# Side-chain recognition in a minibinder for UPF0127 protein H5T37_02485

The target is UPF0127 protein H5T37_02485, from Methanobacteriales.

Target sequence: MTILKVLNKTRNECLGNVKIADTFISRFKGLMFKKDIKEGLLLKMPEGRGRGGSSIHMFFMRISLDVIFLDAEKRVVDLATLKPWQVYIPNKPAKYIIELPQGSIADSGTRIGDIIEFYK

Starting binder: DEFARLFFALEFIFAKALAYDPTPEERRELRRIYRRLAREARRLIRQGRSAEEIEDFLARRLEEELEELE

Structure prediction before any mutation:
């Protein structure tokens, strides 16, 4: 189990911890079925995906999530709080997608344009 | 209709899973799981189960199927 700390480097604020979804099943399963989470999830998108390929669904989710979309340079290109049964397409293609407990965006002050860093 | 919404969601999540570049074997497993769950959902509809009951069933069954693949 690989857990990374997520730092908003621009604001020097912690966003929390994430597990890396590094297998096919972990990427498919995501955080579906969870009633609560301590760690969020980091998804690295395959190359060549457009905005639609970076979309997020919340089907079969039991909780709301804060979701942060990053480009390849780990700059925030979009962010949203998503509720169960929503589908969201980011404003720009994303290379990394971070799913966090609801409230994480507001608590850190994270905005579009901020730079994010992952570390152990 | 609530049942159509459930089948749309089921189809959507399996279509989205294809975006994670499954192997040919993983793709075959996805098809088998999708067909099984869809068939089970239709059976529950014929039995008069509510959309909420079917959603709960599908969530549990999908979780079980994915755990078997891990």
């Amino acid at each position: 189990m690989t857990i990374l700390k997520v730092l908003n480097k621009t604001r020097n604020e912690c966003l929390g911890n994430v597990k890396i979804a590094d297998t096919f099943i972990s990427r498919f399963k995501g955080l579906m079925f969870k009633k609560d989470i301590k760690e969020g999830l980091l998804l690295k998108m395959p190359e060549g995906r457009g905005r639609g390929g970076s979309s997020i669904h919340m089907f079969f989710m039991r909780i709301s999530l804060d979701v942060i979309f990053l480009d390849a340079e780990k700059r925030v290109v979009d962010l949203a709080t998503l509720k169960p049964w929503q589908v969201y397409i980011p404003n720009k293609p994303a290379k990394y997608i971070i799913e966090l407990p609801q409230g994480s965006i507001a608590d850190s002050g994270t905005r579009i344009g901020d730079i994010i860093e992952f570390y152990k | 209709d609530e049942f159509a919404r459930l089948f749309f969601a089921l189809e959507f999540i399996f279509a989205k899973a294809l975006a994670y570049d499954p192997t040919p074997e993983e793709r075959r497993e996805l098809r088998r799981i999708y067909r099984r769950l869809a068939r089970e959902a239709r059976r529950l509809i014929r039995q008069g189960r509510s959309a909420e009951e079917i959603e709960d069933f599908l969530a549990r069954r999908l979780e079980e199927e994915l755990e078997e693949l891990e």

All structures and binding effects here are computed predictions, not measurements.

## Trial 1: Ile13→Met, Ala17→Gly, Ala59→Gly

In the binder's first helix, Ile13 lies against target Phe28, His57, Phe59 and Phe60, and Ala17 against target Phe24 and Phe28. Ala59, in the third helix, meets target Phe60. With all three substitutions, predicted affinity rises, and they are carried forward.

Met13 keeps the isoleucine's partners and also reaches target Met32, while the glycines only graze the target. Binder Glu55 loses a hydrogen bond to target Trp85. Flexible methionine may fit this aromatic surface better, but no substitution can be credited alone.

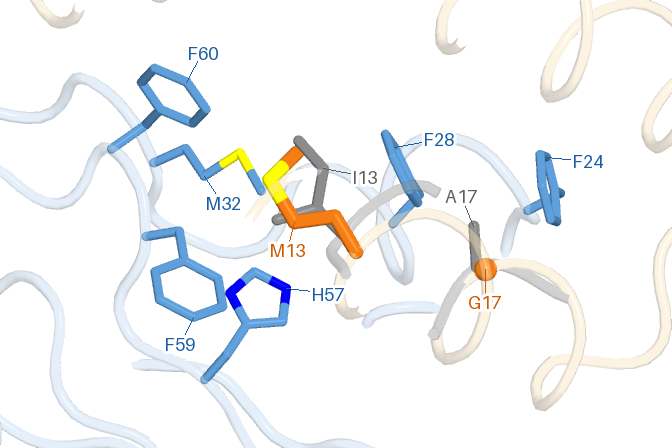
Ile13→Met and Ala17→Gly near target Phe24, Phe28, Met32 and Phe60, with old side chains gray, new ones orange and target residues blue. Throughout, dashed lines are the polar contacts of just the one model drawn; the text goes by what most predictions agree on, which may be fewer bonds.

## Trial 2: Leu62→Lys

Leu62, in the third helix, rests on target Phe33 and Phe60. If lysine is introduced, binding is predicted to weaken greatly, so leucine stays.

The variant cannot be placed on the target with confidence. Burying a charge between aromatic rings probably costs too much.

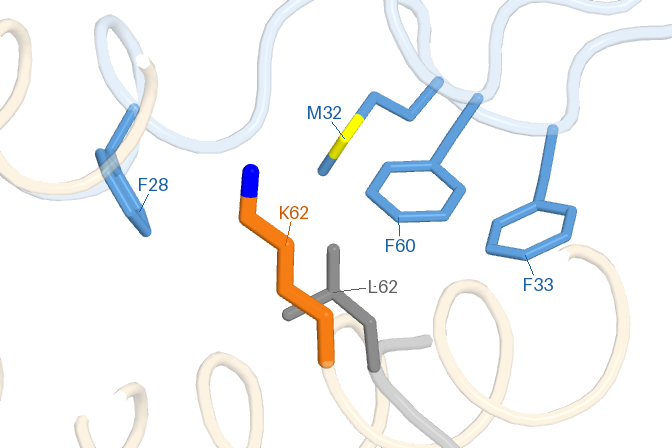
Leu62→Lys with target Phe28, Met32, Phe33 and Phe60.

## Trial 3: Glu55→Lys

Glu55, also in the third helix, leans on target Trp85. The model indicates that lysine strengthens the interface, and the substitution is kept.

Lys55 touches the same tryptophan. A positive charge can sit favorably beside an indole ring, although the unchanged contacts do not themselves explain the gain.

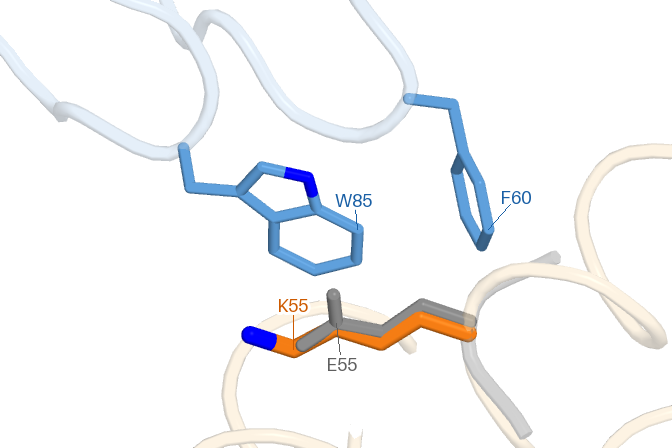
Glu55→Lys with target Phe60 and Trp85.

## Trial 4: Met13→Ile, Lys16→Arg, Pro22→His

Met13 touches target Phe28, Met32, His57 and Phe60. Lys16, a turn further along, hydrogen-bonds to the backbone of target Gly53 and Ser55 and lies against His57. Pro22, in the following loop, meets target Phe24. This variant is predicted to bind less tightly than the best design so far and is set aside.

Ile13 trades target Met32 for Phe59, Arg16 loses the bond to Gly53, and His22 still reaches Phe24. Losing proline may loosen the loop, but the effects cannot be separated here.

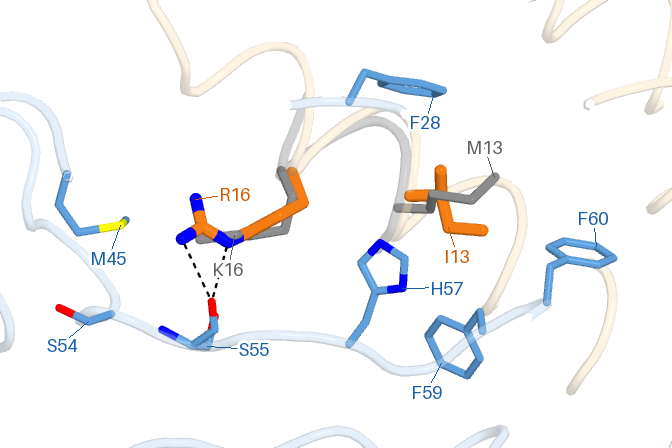
Met13→Ile and Lys16→Arg near target Phe28, Ser55, His57, Phe59 and Phe60.

## Trial 5: Phe8→Ile, Pro22→Val, Leu30→Val

Phe8, in the first helix, only brushes target Phe59. Pro22 touches target Phe24, and Leu30, in the second helix, spans target Phe24 and Phe28. One would expect this variant to bind more weakly than the best design so far, and it is dropped.

Ile8 has no stable partner, and both valines touch only Phe24. Binder Tyr20 also leaves that ring, and binder Asp21 loses its salt bridge to target Arg49. Shorter side chains and an altered loop may together cover the target less well.

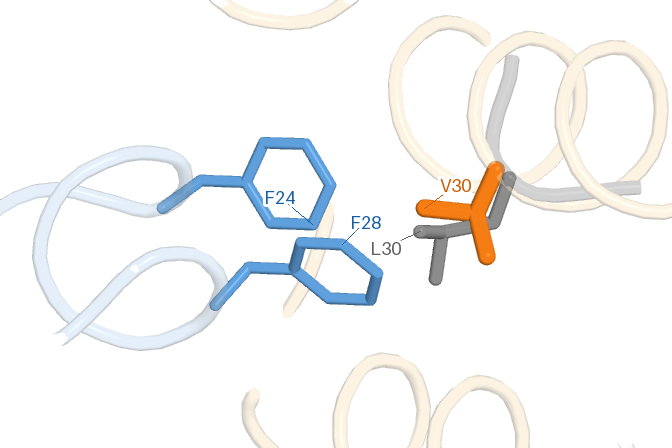
Leu30→Val with target Phe24 and Phe28.

## Trial 6: Leu66→Lys, Leu69→Met, Glu70→Asp

At the binder's C-terminal end, Leu66 lies on target Phe28 and Lys29, and Leu69 on target Ile25. Glu70 touches Ile25 and forms a salt bridge with Lys29. The predicted consequence of the substitutions is severe impairment, and none is retained.

Met69 keeps its contact, but Asp70 loses its hold on the target. Lys66 leaves Phe28 and brings a positive charge close to Lys29. Repulsion and lost nonpolar packing are plausible contributors.

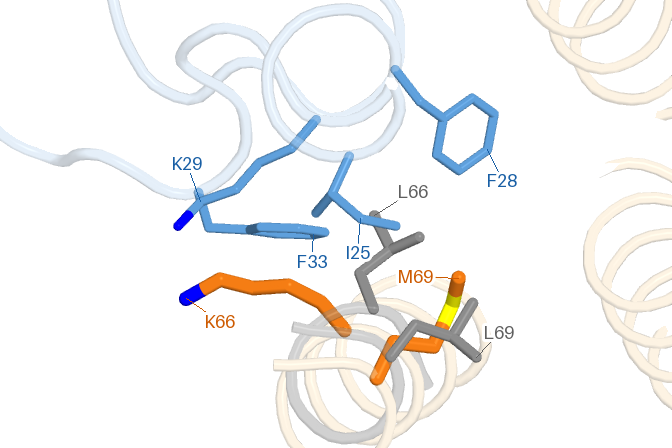
Leu66→Lys and Leu69→Met with target Ile25, Phe28, Lys29 and Phe33.

## Trial 7: Leu6→Val, Phe12→Asn, Gly59→Met

In the first helix, Leu6 meets target Trp85, and Phe12 covers target His57, Phe59 and Val87. Gly59 skims target Phe33 and Phe60. When these substitutions go in, predicted affinity falls sharply, so they are discarded.

Met59 now presses on Phe33 and Phe60, but Val6 loses Trp85 and Asn12 retains only Phe59. Binder Lys16 also loses its backbone hydrogen bonds. The first helix probably seats less well, though crowding by Met59 cannot be excluded.

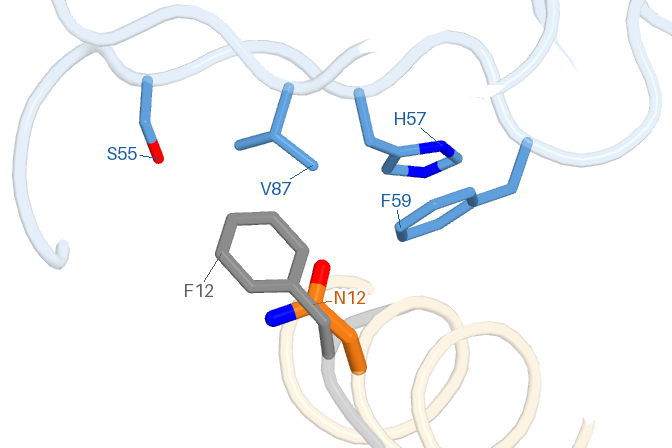
Phe12→Asn with target Ser55, His57, Phe59 and Val87.

## Trial 8: Ala9→Leu, Lys16→Tyr, Tyr20→Thr

Along the first helix, Ala9 sits against target Phe59 and Trp85, Lys16 bonds to the target backbone at Gly53 and Ser55, and Tyr20 touches target Phe24, Arg27 and Met45. If all three are replaced, binding is expected to weaken markedly, and the variant is not kept.

Leu9 has the same partners as alanine, while Thr20 scarcely reaches the target. Tyr16 lies against target His57 without the backbone bonds. Losing a charged hydrogen-bond donor may account for part of the decline.

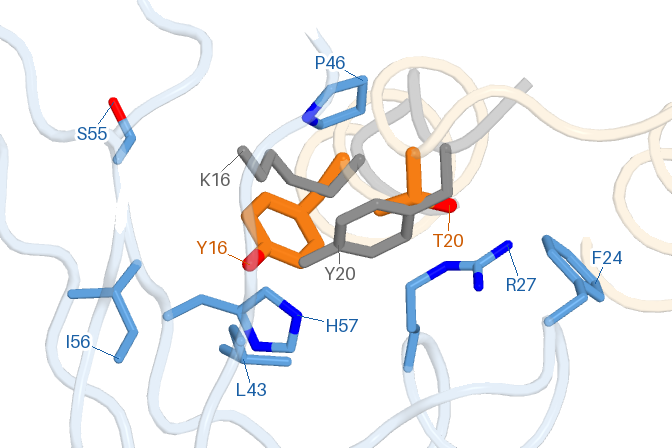
Lys16→Tyr and Tyr20→Thr near target Phe24, Arg27, Ser55 and His57.

## Trial 9: Ala9→Val

The methyl group of Ala9 contacts target Phe59 and Trp85. In the model, valine leaves the interface about as strong as before, and alanine is retained.

Val9 meets the same rings, while binder Asp21 exchanges its salt bridge to target Arg49 for contact with Pro46. The site appears to tolerate a little more volume without rewarding it.

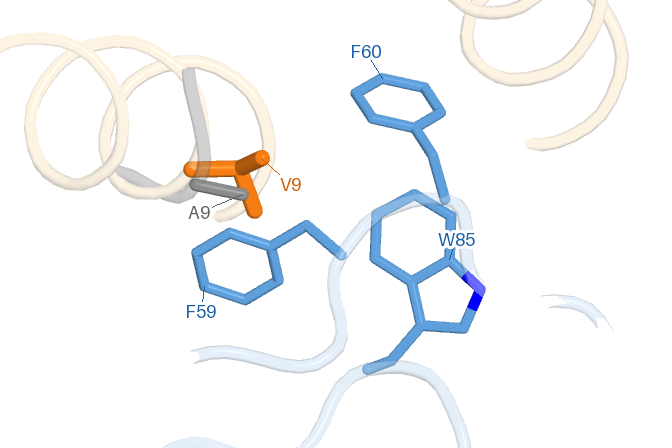
Ala9→Val with target Phe59, Phe60 and Trp85.

## Trial 10: Arg5→Tyr

Arg5, early in the first helix, has no lasting contact with the target. The tyrosine variant is predicted to bind more tightly than the best design so far and takes its place.

Tyr5 lies against target Phe59 and hydrogen-bonds to the backbone of target Trp85. The gain probably comes from extending the interface with a side chain that offers both a ring and a hydroxyl.

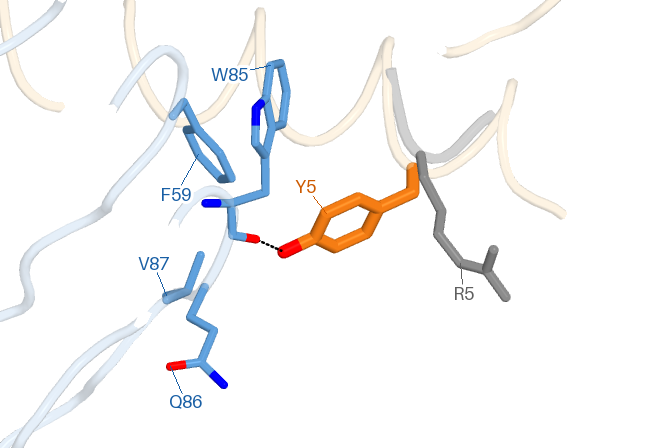
Arg5→Tyr with target Phe59, Trp85, Gln86 and Val87.

## Trial 11: Lys16→Arg

Lys16 donates hydrogen bonds to the backbone of target Gly53 and Ser55. One would expect the arginine variant to bind about as tightly, and lysine stays.

Arg16 preserves these bonds and adds packing against target Ser55 and His57. Either long, positive donor seems suitable, which suggests that arginine alone did not cause the loss in trial 4.

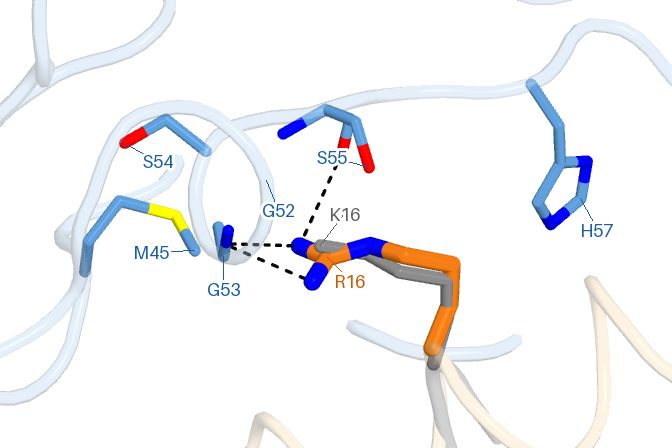
Lys16→Arg near target Met45, Gly53, Ser55 and His57.

## Trial 12: Met13→Ile, Tyr20→Ala, Glu70→Gln

Met13 contacts target Met32, His57, Phe59 and Phe60, and Tyr20 contacts target Phe24, Arg27 and Phe28. Glu70 touches target Ile25 and pairs with Lys29. The substitutions have essentially no net effect on predicted binding and are not adopted.

Ile13 exchanges Met32 for Phe28, Ala20 only grazes Phe24, and Gln70 keeps Ile25 without the salt bridge. Binder Lys16 and Ala19 lose hydrogen bonds to target Gly53 and Arg49, respectively, while binder Phe14 gains Phe28. The lost contacts may be dispensable, or the new packing may offset them.

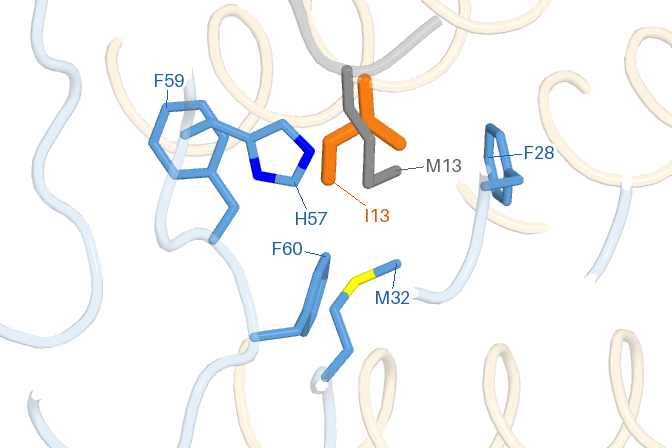
Met13→Ile with target Phe28, Met32, His57, Phe59 and Phe60.

## Trial 13: Ala9→Leu

Ala9 faces target Phe59 and Trp85. When leucine alone is put here, predicted affinity falls, so alanine remains.

Leu9 still touches both rings, but binder Tyr5, Leu6 and Leu10 lose contact with target Phe59, Trp85 and Phe60, respectively. A space that admits valine is probably too tight for leucine, which may push the helix away and may also have contributed in trial 8.

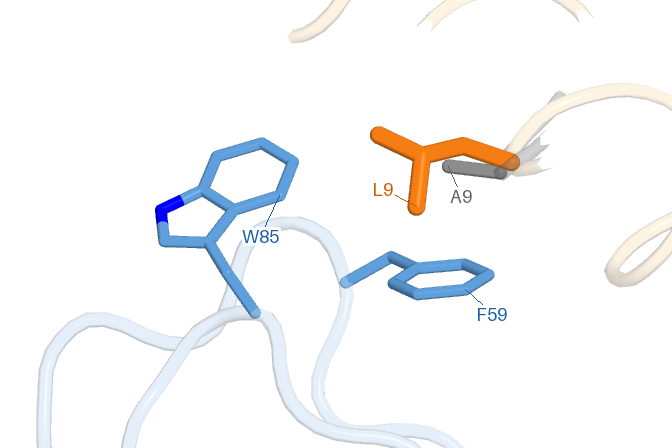
Ala9→Leu with target Phe59 and Trp85.

## Trial 14: Asp21→Gln

Asp21, in the loop after the first helix, forms a salt bridge with target Arg49. If glutamine is introduced, predicted binding stays about the same, and aspartate is kept.

Gln21 makes only glancing contact with target Pro46 and Arg49. The ion pair seems to add little, perhaps because water competes for both charges.

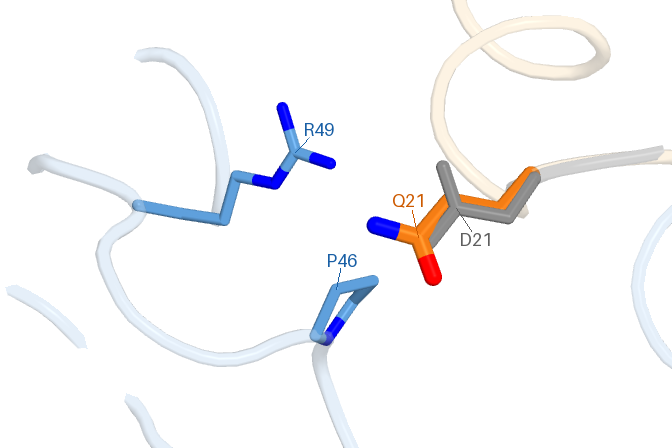
Asp21→Gln with target Pro46 and Arg49.

## Trial 15: Glu63→Asp

Glu63, in the third helix, rests against target Phe33. The model finds the interface about equally strong with aspartate, which is not carried forward.

Asp63 keeps Phe33 and gains a salt bridge to target Lys29, while binder Leu66 loses contact with Phe33. These changes may cancel, or both may be minor.

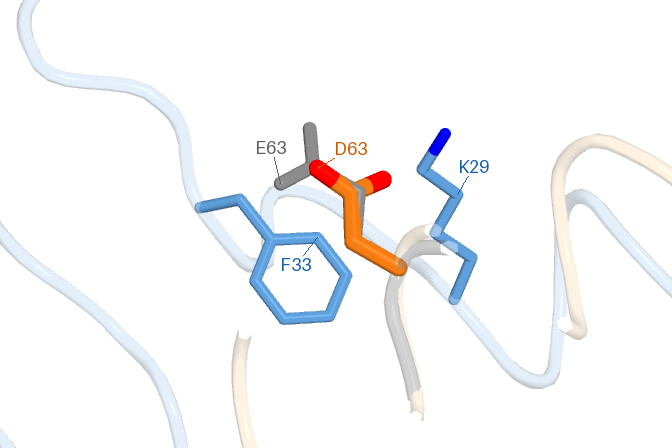
Glu63→Asp with target Lys29 and Phe33.

## Trial 16: Leu66→Ile

Leu66 nestles against target Phe28, Lys29 and Phe33. The isoleucine variant is predicted to bind about as tightly as the best design so far, which stays unchanged.

Ile66 keeps every partner. Nonpolar bulk appears to matter more here than the position of the branch.

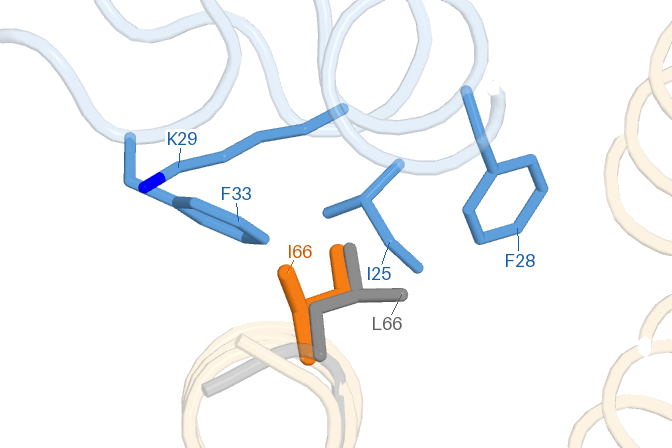
Leu66→Ile with target Ile25, Phe28, Lys29 and Phe33.

## Trial 17: Asp21→Glu, Lys55→Gln, Leu66→Asn

Asp21 pairs with target Arg49, Lys55 lies on target Trp85, and Leu66 touches target Phe28, Lys29 and Phe33. One would expect this variant to bind far more weakly than the best design so far, and it is set aside.

Glu21 and Gln55 preserve their contacts, but Asn66 leaves both phenylalanines and touches only target Ile25 and Lys29. A polar group on this nonpolar patch is a likely cause, consistent with trial 6, although removing the charge of Lys55 may also count.

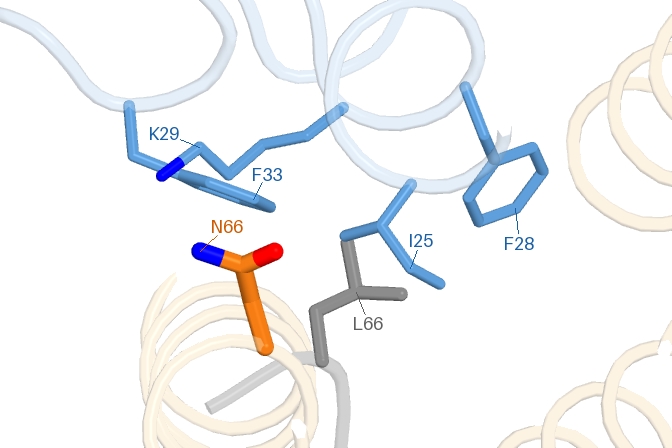
Leu66→Asn with target Ile25, Phe28, Lys29 and Phe33.

## Trial 18: Glu11→Asp

Glu11, in the first helix, makes no persistent contact with the target. Shortening it to aspartate has no appreciable effect on predicted binding, and glutamate stays.

Asp11 likewise finds no partner, so the substitution probably leaves the interface undisturbed.

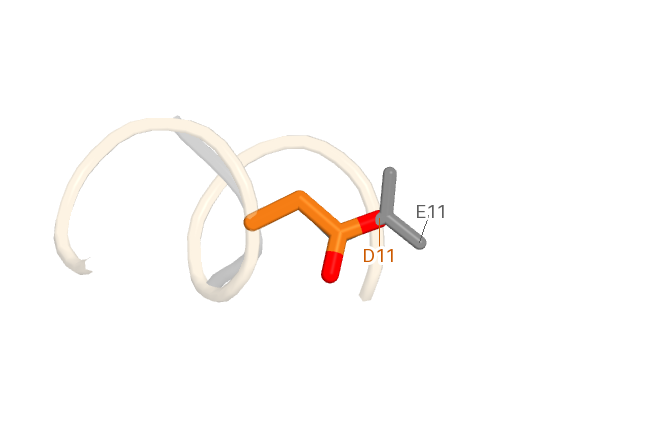
Glu11→Asp, with no target residue near enough to be drawn.

## The final design

The best design overall comes from trial 10 and carries Arg5→Tyr, Ile13→Met, Ala17→Gly, Glu55→Lys and Ala59→Gly. It is predicted to bind far better than the starting binder, with a confidently modelled interface.

Final binder: DEFAYLFFALEFMFAKGLAYDPTPEERRELRRIYRRLAREARRLIRQGRSAEEIKDFLGRRLEEELEELE

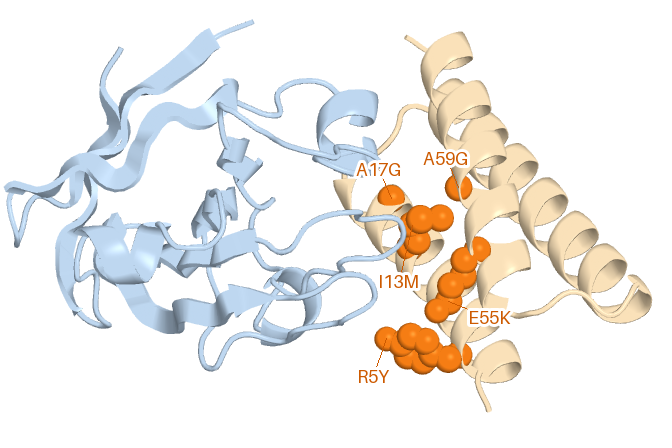
The whole final complex, with the target pale blue, the binder pale orange and side chains that differ from the start as orange spheres.

## What the target wants from a binder

The predictions favor nonpolar coverage of the target's aromatic residues, chiefly by the binder's first and third helices. Binder Leu62 suits target Phe33 and Phe60, and leucine or isoleucine at position 66 suits target Phe28 and Phe33. Binder Phe12, Met13 and Leu30 extend this coverage, though they were changed only in combination, and isoleucine may also serve at position 13.

Around target Phe59 and Trp85, the predictions favor tyrosine at binder position 5, alanine or valine at position 9, and lysine over glutamate at position 55. Position 16 does well with lysine or arginine directed at the backbone of target Gly53 and Ser55. The salt bridges to target Arg49 and Lys29 appear to matter less.

The predictions argue most directly against lysine at binder position 62 and leucine at position 9. Combined substitutions also caution against polar or charged side chains at positions 12 and 66, tyrosine at position 16, and replacing the binder's loop residue Pro22.